Side-chain substitutions in a minibinder against the phosphatase NudJ

The starting design is a helical minibinder of 87 residues that rests its first and third helices against the phosphatase NudJ from Gammaproteobacteria. All structures and outcomes described here are predictions from a structural model, plausible but untested by experiment.

Target sequence: MSKKNGQPHLTVAAIVQKDNHFLMVKEIQDGIEVLNQPAGHVENNESLTSAVIRETLEESGWLVEPKGVLGFYTLTPHPEADTYHRICIVCDAIEQTSKELDLDIIESMWVHENEIEKHALRSPLVKKCIDDFLSSQKRNASLIPLNVICNDYL

Starting design: GEKEKAVAYLAKLLFNRFRKMANAMLINFLETGDLEIYAELKAGILAYAASAMALIREKGGDPSDFDRKKRDHLEVIDRIVARRANQ

Here is the predicted structure of the unmutated complex.
Amino acid sequence: MSKKNGQPHLTVAAIVQKDNHFLMVKEIQDGIEVLNQPAGHVENNESLTSAVIRETLEESGWLVEPKGVLGFYTLTPHPEADTYHRICIVCDAIEQTSKELDLDIIESMWVHENEIEKHALRSPLVKKCIDDFLSSQKRNASLIPLNVICNDYL
Amino acid sequence: GEKEKAVAYLAKLLFNRFRKMANAMLINFLETGDLEIYAELKAGILAYAASAMALIREKGGDPSDFDRKKRDHLEVIDRIVARRANQ
């Protein structure tokens, strides 16, 4: 009998591009260094856009401005794991406020789009989100506008 | 030694908390535009920083690195706030 204790996780991730590079963070997952976007759980009393700004500041030191939603992604890494809902939000980099990082973050770095897969990735969603963003750029597709996010009752 | 490593780790933890408080203050200002709330939060963050540096010193550490990083971080945040307040 398998014991499943988890609830689904609501997370956000920042897609931040500058000069064909993406803002990425390197962290430890199960003893292994892995690459991810700045990302994390949405907290109580926090909007989706505030969450992505907060996580990006904490994990990379960069202040960003959300511009639109790229998409909504779902992953259950294996049958006994919790399900993750990841909202990928496209952001502009504004300014680096600090080079100090969260204790769990090894490094924050700008990674060229062709170099992403040379790293171990936190999950398949890391590459999927970048591929979708690049595809969207090539097609000149619009992002989902931020105003679909209603915070009136936060 | 091991005591010095423990104090260095404590200093990292205390500064990480400072950073989170300072970042939350910035985000609040970006959302509200309220300079009175910003000043109030900043006073609290500075009081926390003073207590953190006192604890580092009490444990035999040197808080000067914390103080320098605190000043640098707040200077950037204050500049962003001032710039946005003039828009």
């Amino acid at each position: 009998m398998s014991k499943k204790n988890g609830q689904p996780h609501l997370t956000v991730a920042a897609i931040v591009q500058k000069d064909n590079h993406f803002l990425m963070v390197k962290e430890i997952q199960d003893g292994i260094e892995v690459l991810n976007q700045p990302a994390g759980h949405v907290e109580n009393n926090e909007s989706l856009t505030s969450a992505v700004i907060r996580e990006t500041l904490e994990e990379s030191g960069w202040l960003v401005e959300p511009k639109g939603v790229l998409g909504f992604y779902t992953l259950t890494p294996h049958p006994e794991a919790d399900t993750y809902h990841r909202i990928c939000i496209v952001c502009d980099a504004i300014e680096q406020t600090s080079k100090e990082l969260d204790l769990d973050i090894i490094e924050s770095m700008w990674v060229h789009e062709n170099e992403i897969e040379k790293h171990a990735l936190r999950s398949p969603l890391v590459k999927k989100c970048i591929d979708d963003f690049l595809s969207s750029q090539k097609r000149n597709a619009s992002l989902i506008p931020l105003n679909v996010i209603c915070n009136d009752y936060l | 030694g091991e005591k010095e490593k423990a104090v260095a780790y404590l200093a990292k933890l205390l500064f990480n908390r400072f950073r989170k408080m300072a970042n939350a203050m910035l985000i609040n200002f970006l959302e509200t535009g309220d300079l009175e709330i910003y000043a109030e939060l900043k006073a609290g963050i500075l009081a926390y920083a003073a207590s953190a540096m006192a604890l580092i010193r009490e444990k035999g550490g040197d808080p000067s690195d914390f103080d320098r990083k605190k000043r640098d971080h707040l200077e950037v945040i204050d500049r962003i706030v001032a710039r946005r307040a003039n828009q």

Helix 1 of the binder lies along a target helix bearing S50, I53, R54, L57 and E58, and reaches a target loop at E100 to L103. Helix 3 meets target residues L63, E95, T97 and E100. Substitutions always refer to the binder, and each variant is made from the running best, initially the starting design.

The first variant combines F15P, E31D and H73N. F15 packs against target E100, E31 hydrogen-bonds to target S50, and H73 lies on target T97 and bonds to its backbone. This mutant should bind far less avidly than the running best. The model cannot place it with confidence. Proline probably disrupts helix 1, although the shorter side chains at 31 and 73 may also fall short of their partners.

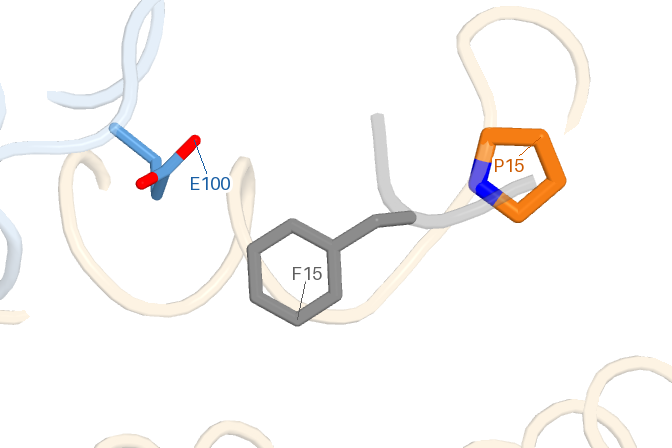
F15P beside target E100, with the variant laid onto the earlier pose, the old side chain gray, the new one orange and the target blue. Dashes in these pictures mark polar contacts in a single prediction; the text goes by what most predictions agree on, which may be fewer bonds.

The next variant pairs H73L, at the T97 contact, with R19Q. R19 bonds to the backbone of target L57, E58 and E100, packs against E58, E100 and L101, and forms a salt bridge with D102. The pair appears beneficial to predicted binding and becomes the running best. Q19 hydrogen-bonds to target S98 and the E100 backbone, while L73 keeps the packing on T97 without a hydrogen bond. Target D102 gains a hydrogen bond from binder N16 and a salt bridge from binder K20. The smaller glutamine may let these neighbours engage the loop, but its contribution cannot be separated from the leucine's.

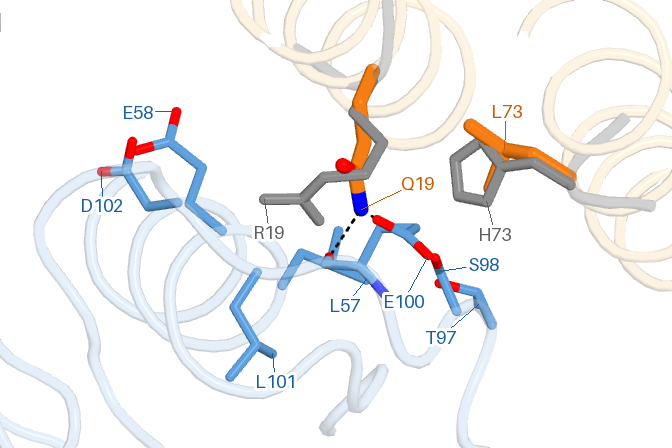
R19Q and H73L with target L57, E58, T97, S98 and E100 to D102.

M21L and A50E alter residues in helices 1 and 2 that have no steady contact with the target. The resulting binder is likely on par with the running best, which is retained. Neither new side chain engages the target, which probably explains why even an added charge is tolerated.

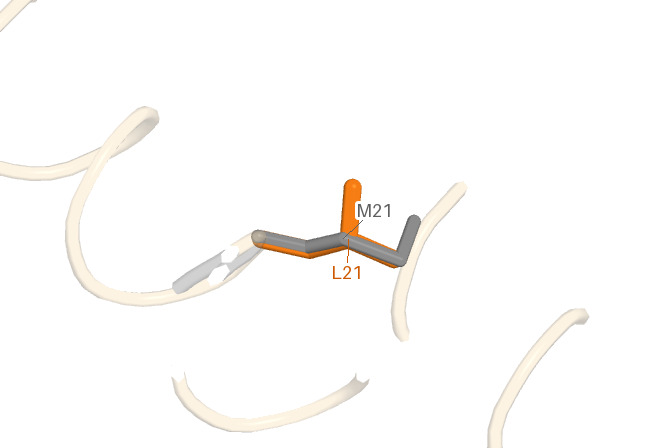
M21L, with no target residue close enough to be drawn.

V7I and I37K also lie away from the interface, and accompany V76T, where the valine packs against target T97. Their computed effect on binding is neutral, and they are not kept. I7 and K37 remain out of contact, while T76 still lies on T97. Threonine resembles valine in shape, and this partly polar surface seems to accept either.

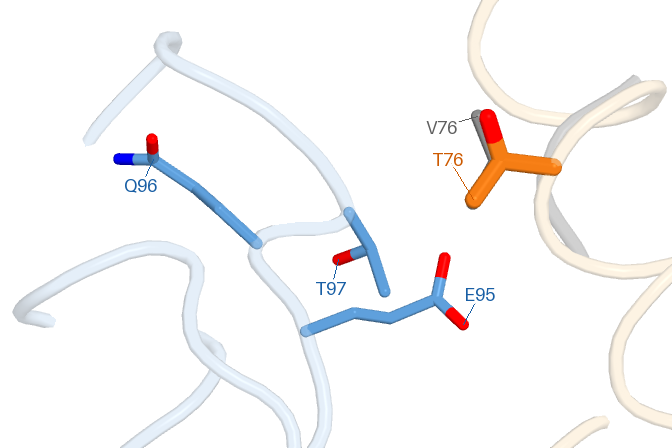
V76T beside target E95, Q96 and T97.

I27Q and K69H replace an isoleucine set against target I53, R54 and L57 and a lysine that forms a salt bridge with target E100. The model's verdict is greatly reduced binding. No reliable pose emerges. Glutamine brings a polar amide to a largely hydrophobic patch, and histidine is shorter than lysine and mostly uncharged, so either could be responsible.

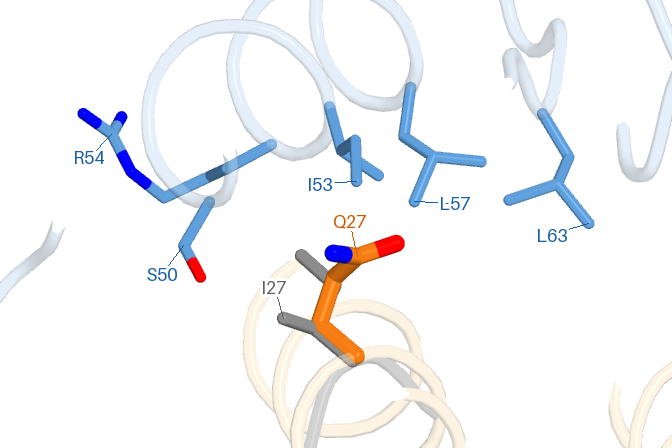
I27Q, laid onto the earlier pose, among target S50, I53, R54, L57 and L63.

Q19N, K20Y and K69N change residues facing the target's acidic side chains. Q19 and K69 both contact target E100, while K20 packs on E58 and pairs with D102. This mutant should bind much less avidly than the running best. Its position on the target is uncertain. Losing both positive charges plausibly weakens the attraction, and asparagine may be too short to reproduce the hydrogen bonds of Q19.

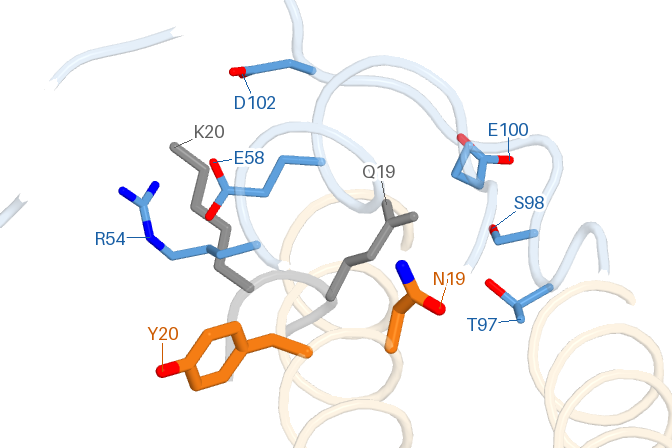
K20Y and Q19N near target R54, E58, T97, S98, E100 and D102.

I27V and L73F alter the side chains resting on the target's I53–R54–L57 patch and on T97, respectively. Together they appear strongly detrimental to predicted binding. V27 touches target S50 and R54 but loses I53 and L57, and F73 extends to S98. Binder K20 exchanges its packing on target E58 for a salt bridge. Valine may underfill the hydrophobic patch, though the aromatic ring could also be at fault.

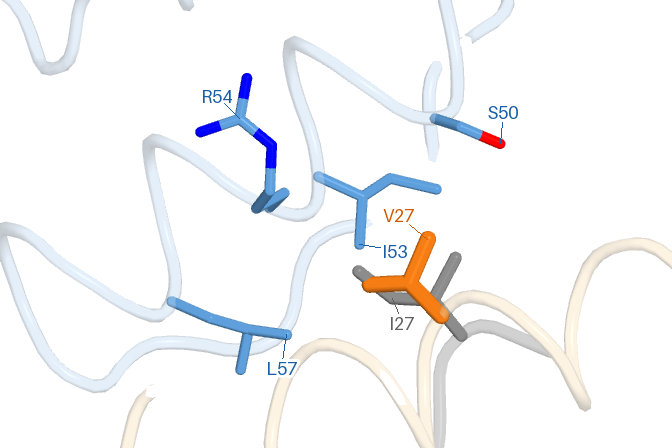
I27V against target S50, I53, R54 and L57.

Another variant joins L73F, again replacing the leucine on target T97, to M21Q, at a position without steady contact. This binder is likely far looser than the running best. F73 again spans T97 and S98, K20 shifts as before, and Q21 stays out of contact. Since position 21 tolerated leucine, suspicion falls on a ring too bulky for this loop, although glutamine could disturb the binder's own packing.

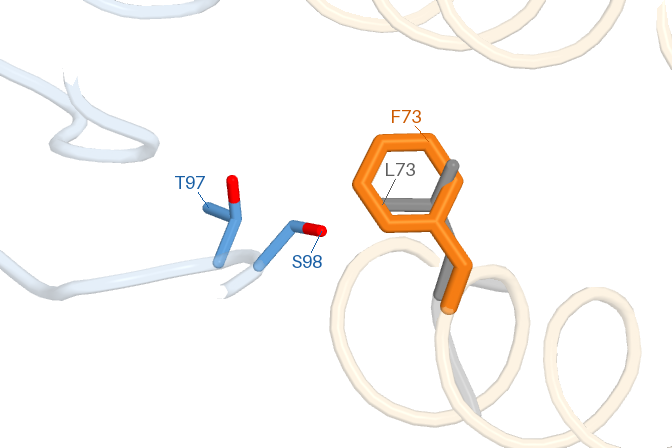
L73F against target T97 and S98.

F18A in helix 1 is combined with I37K and I45V in helix 2, all at positions lacking steady target contact. The computed effect on binding is favorable, and this variant becomes the running best with all three substitutions. The new residues do not engage the target either, so contacts do not explain the gain. Smaller side chains at 18 and 45 might let the helices settle differently, given that I37K also occurred in a neutral variant.

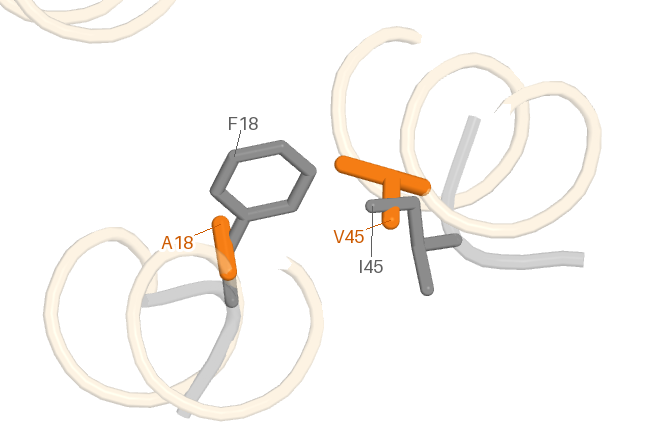
F18A and I45V, with no target residue close enough to be drawn.

N16D, E31F and L73F are introduced together. N16 bonds to target D102 and packs on L103, E31 bonds to S50, and L73 rests on T97. The predicted verdict is sharply reduced binding. D16 loses the hydrogen bond and only grazes L103, which binder L13 also releases. F31 packs on target I53 instead of bonding to S50, and F73 scarcely meets T97 and S98. Repulsion between D16 and target D102 is a reasonable explanation, though L73F confounds it.

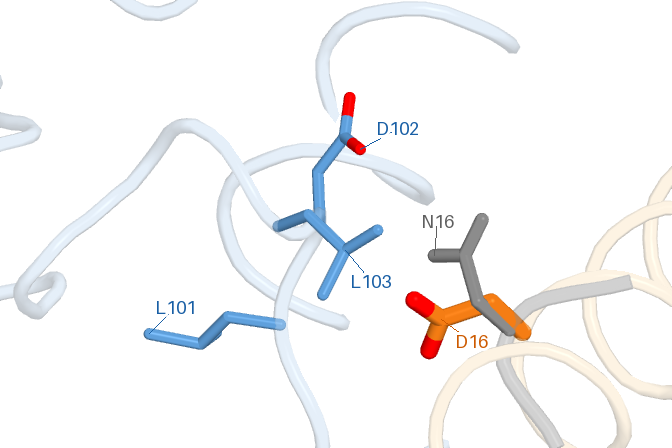
N16D beside target L101, D102 and L103.

I27T changes the residue on target I53, R54 and L57, while R84K changes one with no steady contact. The mutant should bind far less avidly than the running best. T27 only brushes the patch, and binder L26 leaves target L63, although E31 gains a hydrogen bond to target S47. With K84 still out of contact, the small, polar threonine is the likelier cause.

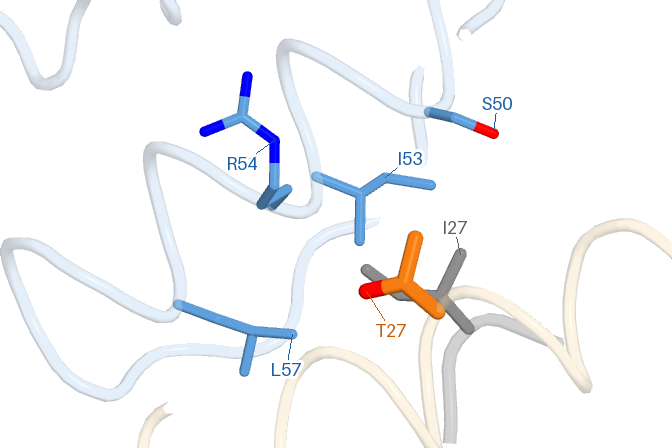
I27T near target S50, I53, R54 and L57.

L73V and R83I replace the leucine on target T97 and an arginine paired with target E95. They appear detrimental to predicted binding, plainly though not severely. V73 packs on S98 instead of T97, and I83 makes no steady contact. Both the lost salt bridge and the shorter reach of valine may contribute.

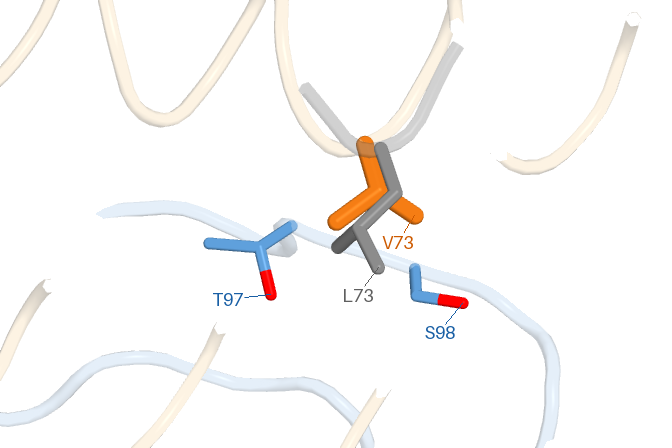
L73V beside target T97 and S98.

N23R, E31S and L73Y affect residues that contact target L57, S50 and T97, respectively. The binder is likely much looser than the running best. R23 keeps L57, reaches E58 and forms a salt bridge with D102, but binder N16 and K20 lose their bonds to D102, and Q19 no longer packs on E100. S31 has no steady contact, while Y73 covers T97 and S98. The arginine may displace a better arrangement around D102, although the other substitutions are also suspect.

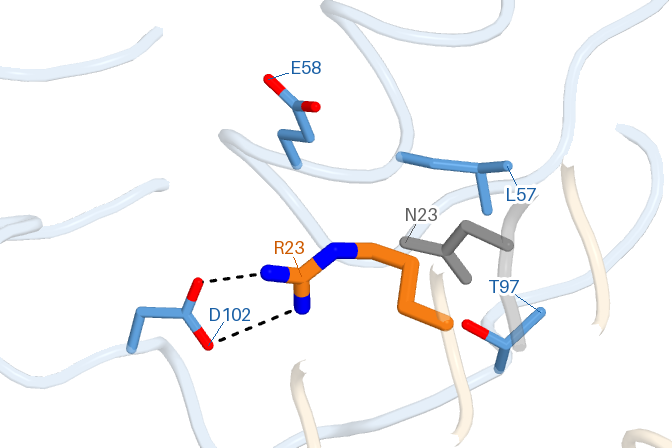
N23R with target L57, E58, T97 and D102.

I27M, on the target's hydrophobic patch, is paired with R79L, which replaces an arginine salt-bridged to target E95. The computed effect on binding is highly unfavorable. M27 retains I53, R54 and L57 and adds S50, whereas L79 loses steady contact. The missing charge may account for the decline, or flexible methionine may fit less snugly than isoleucine despite touching the same residues.

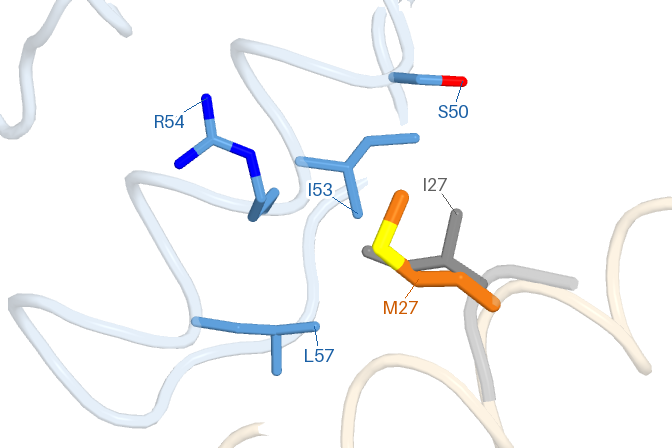
I27M against target S50, I53, R54 and L57.

N16E and K20T change the residues bonded to target D102, and L26M changes the leucine on target L63. The model's verdict is greatly reduced binding. It finds no dependable pose. Adding an acid and removing a lysine beside D102 probably makes the electrostatics unfavorable, while the part played by methionine is unresolved.

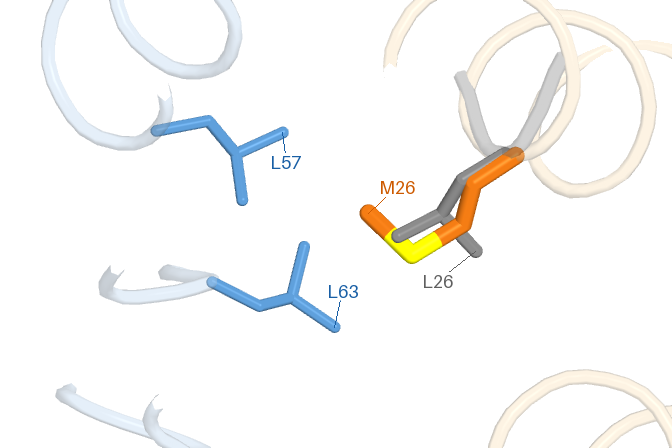
L26M, laid onto the earlier pose, near target L57 and L63.

The best design overall carries R19Q and H73L together with F18A, I37K and I45V. It is predicted to bind far better than the starting design, and its interface is modelled with confidence.

Final design: GEKEKAVAYLAKLLFNRAQKMANAMLINFLETGDLEKYAELKAGVLAYAASAMALIREKGGDPSDFDRKKRDLLEVIDRIVARRANQ

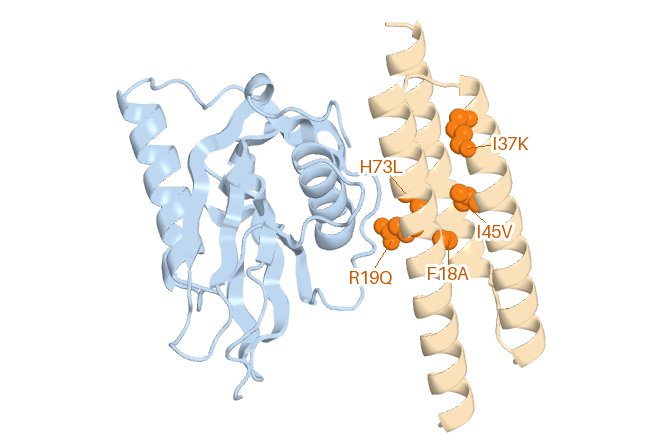
The final complex, with the target pale blue, the binder pale orange and the side chains that differ from the start shown as orange spheres.

Because every variant contains several substitutions, the preferences of this target are inferences. The predictions favor a hydrophobic centre, with binder I27 against target I53, R54 and L57, supported by L26 and I80 on target L63 and by N23 on L57. E31 hydrogen-bonds to target S50 at the edge. The target's acidic loop is best matched by neutral amides at binder positions 16 and 19 and lysines at 20 and 69, which together engage E100 and D102. Binder F15 also packs on E100, and K12 and L13 on L103. On helix 3, the predictions favor arginines at 79 and 83 for target E95, and leucine at 73 with valine or threonine at 76 for T97. They argue against proline within helix 1, smaller or polar residues at 27, phenylalanine or tyrosine at 73, acids at 16, and removal of the positive charges facing E95, E100 and D102.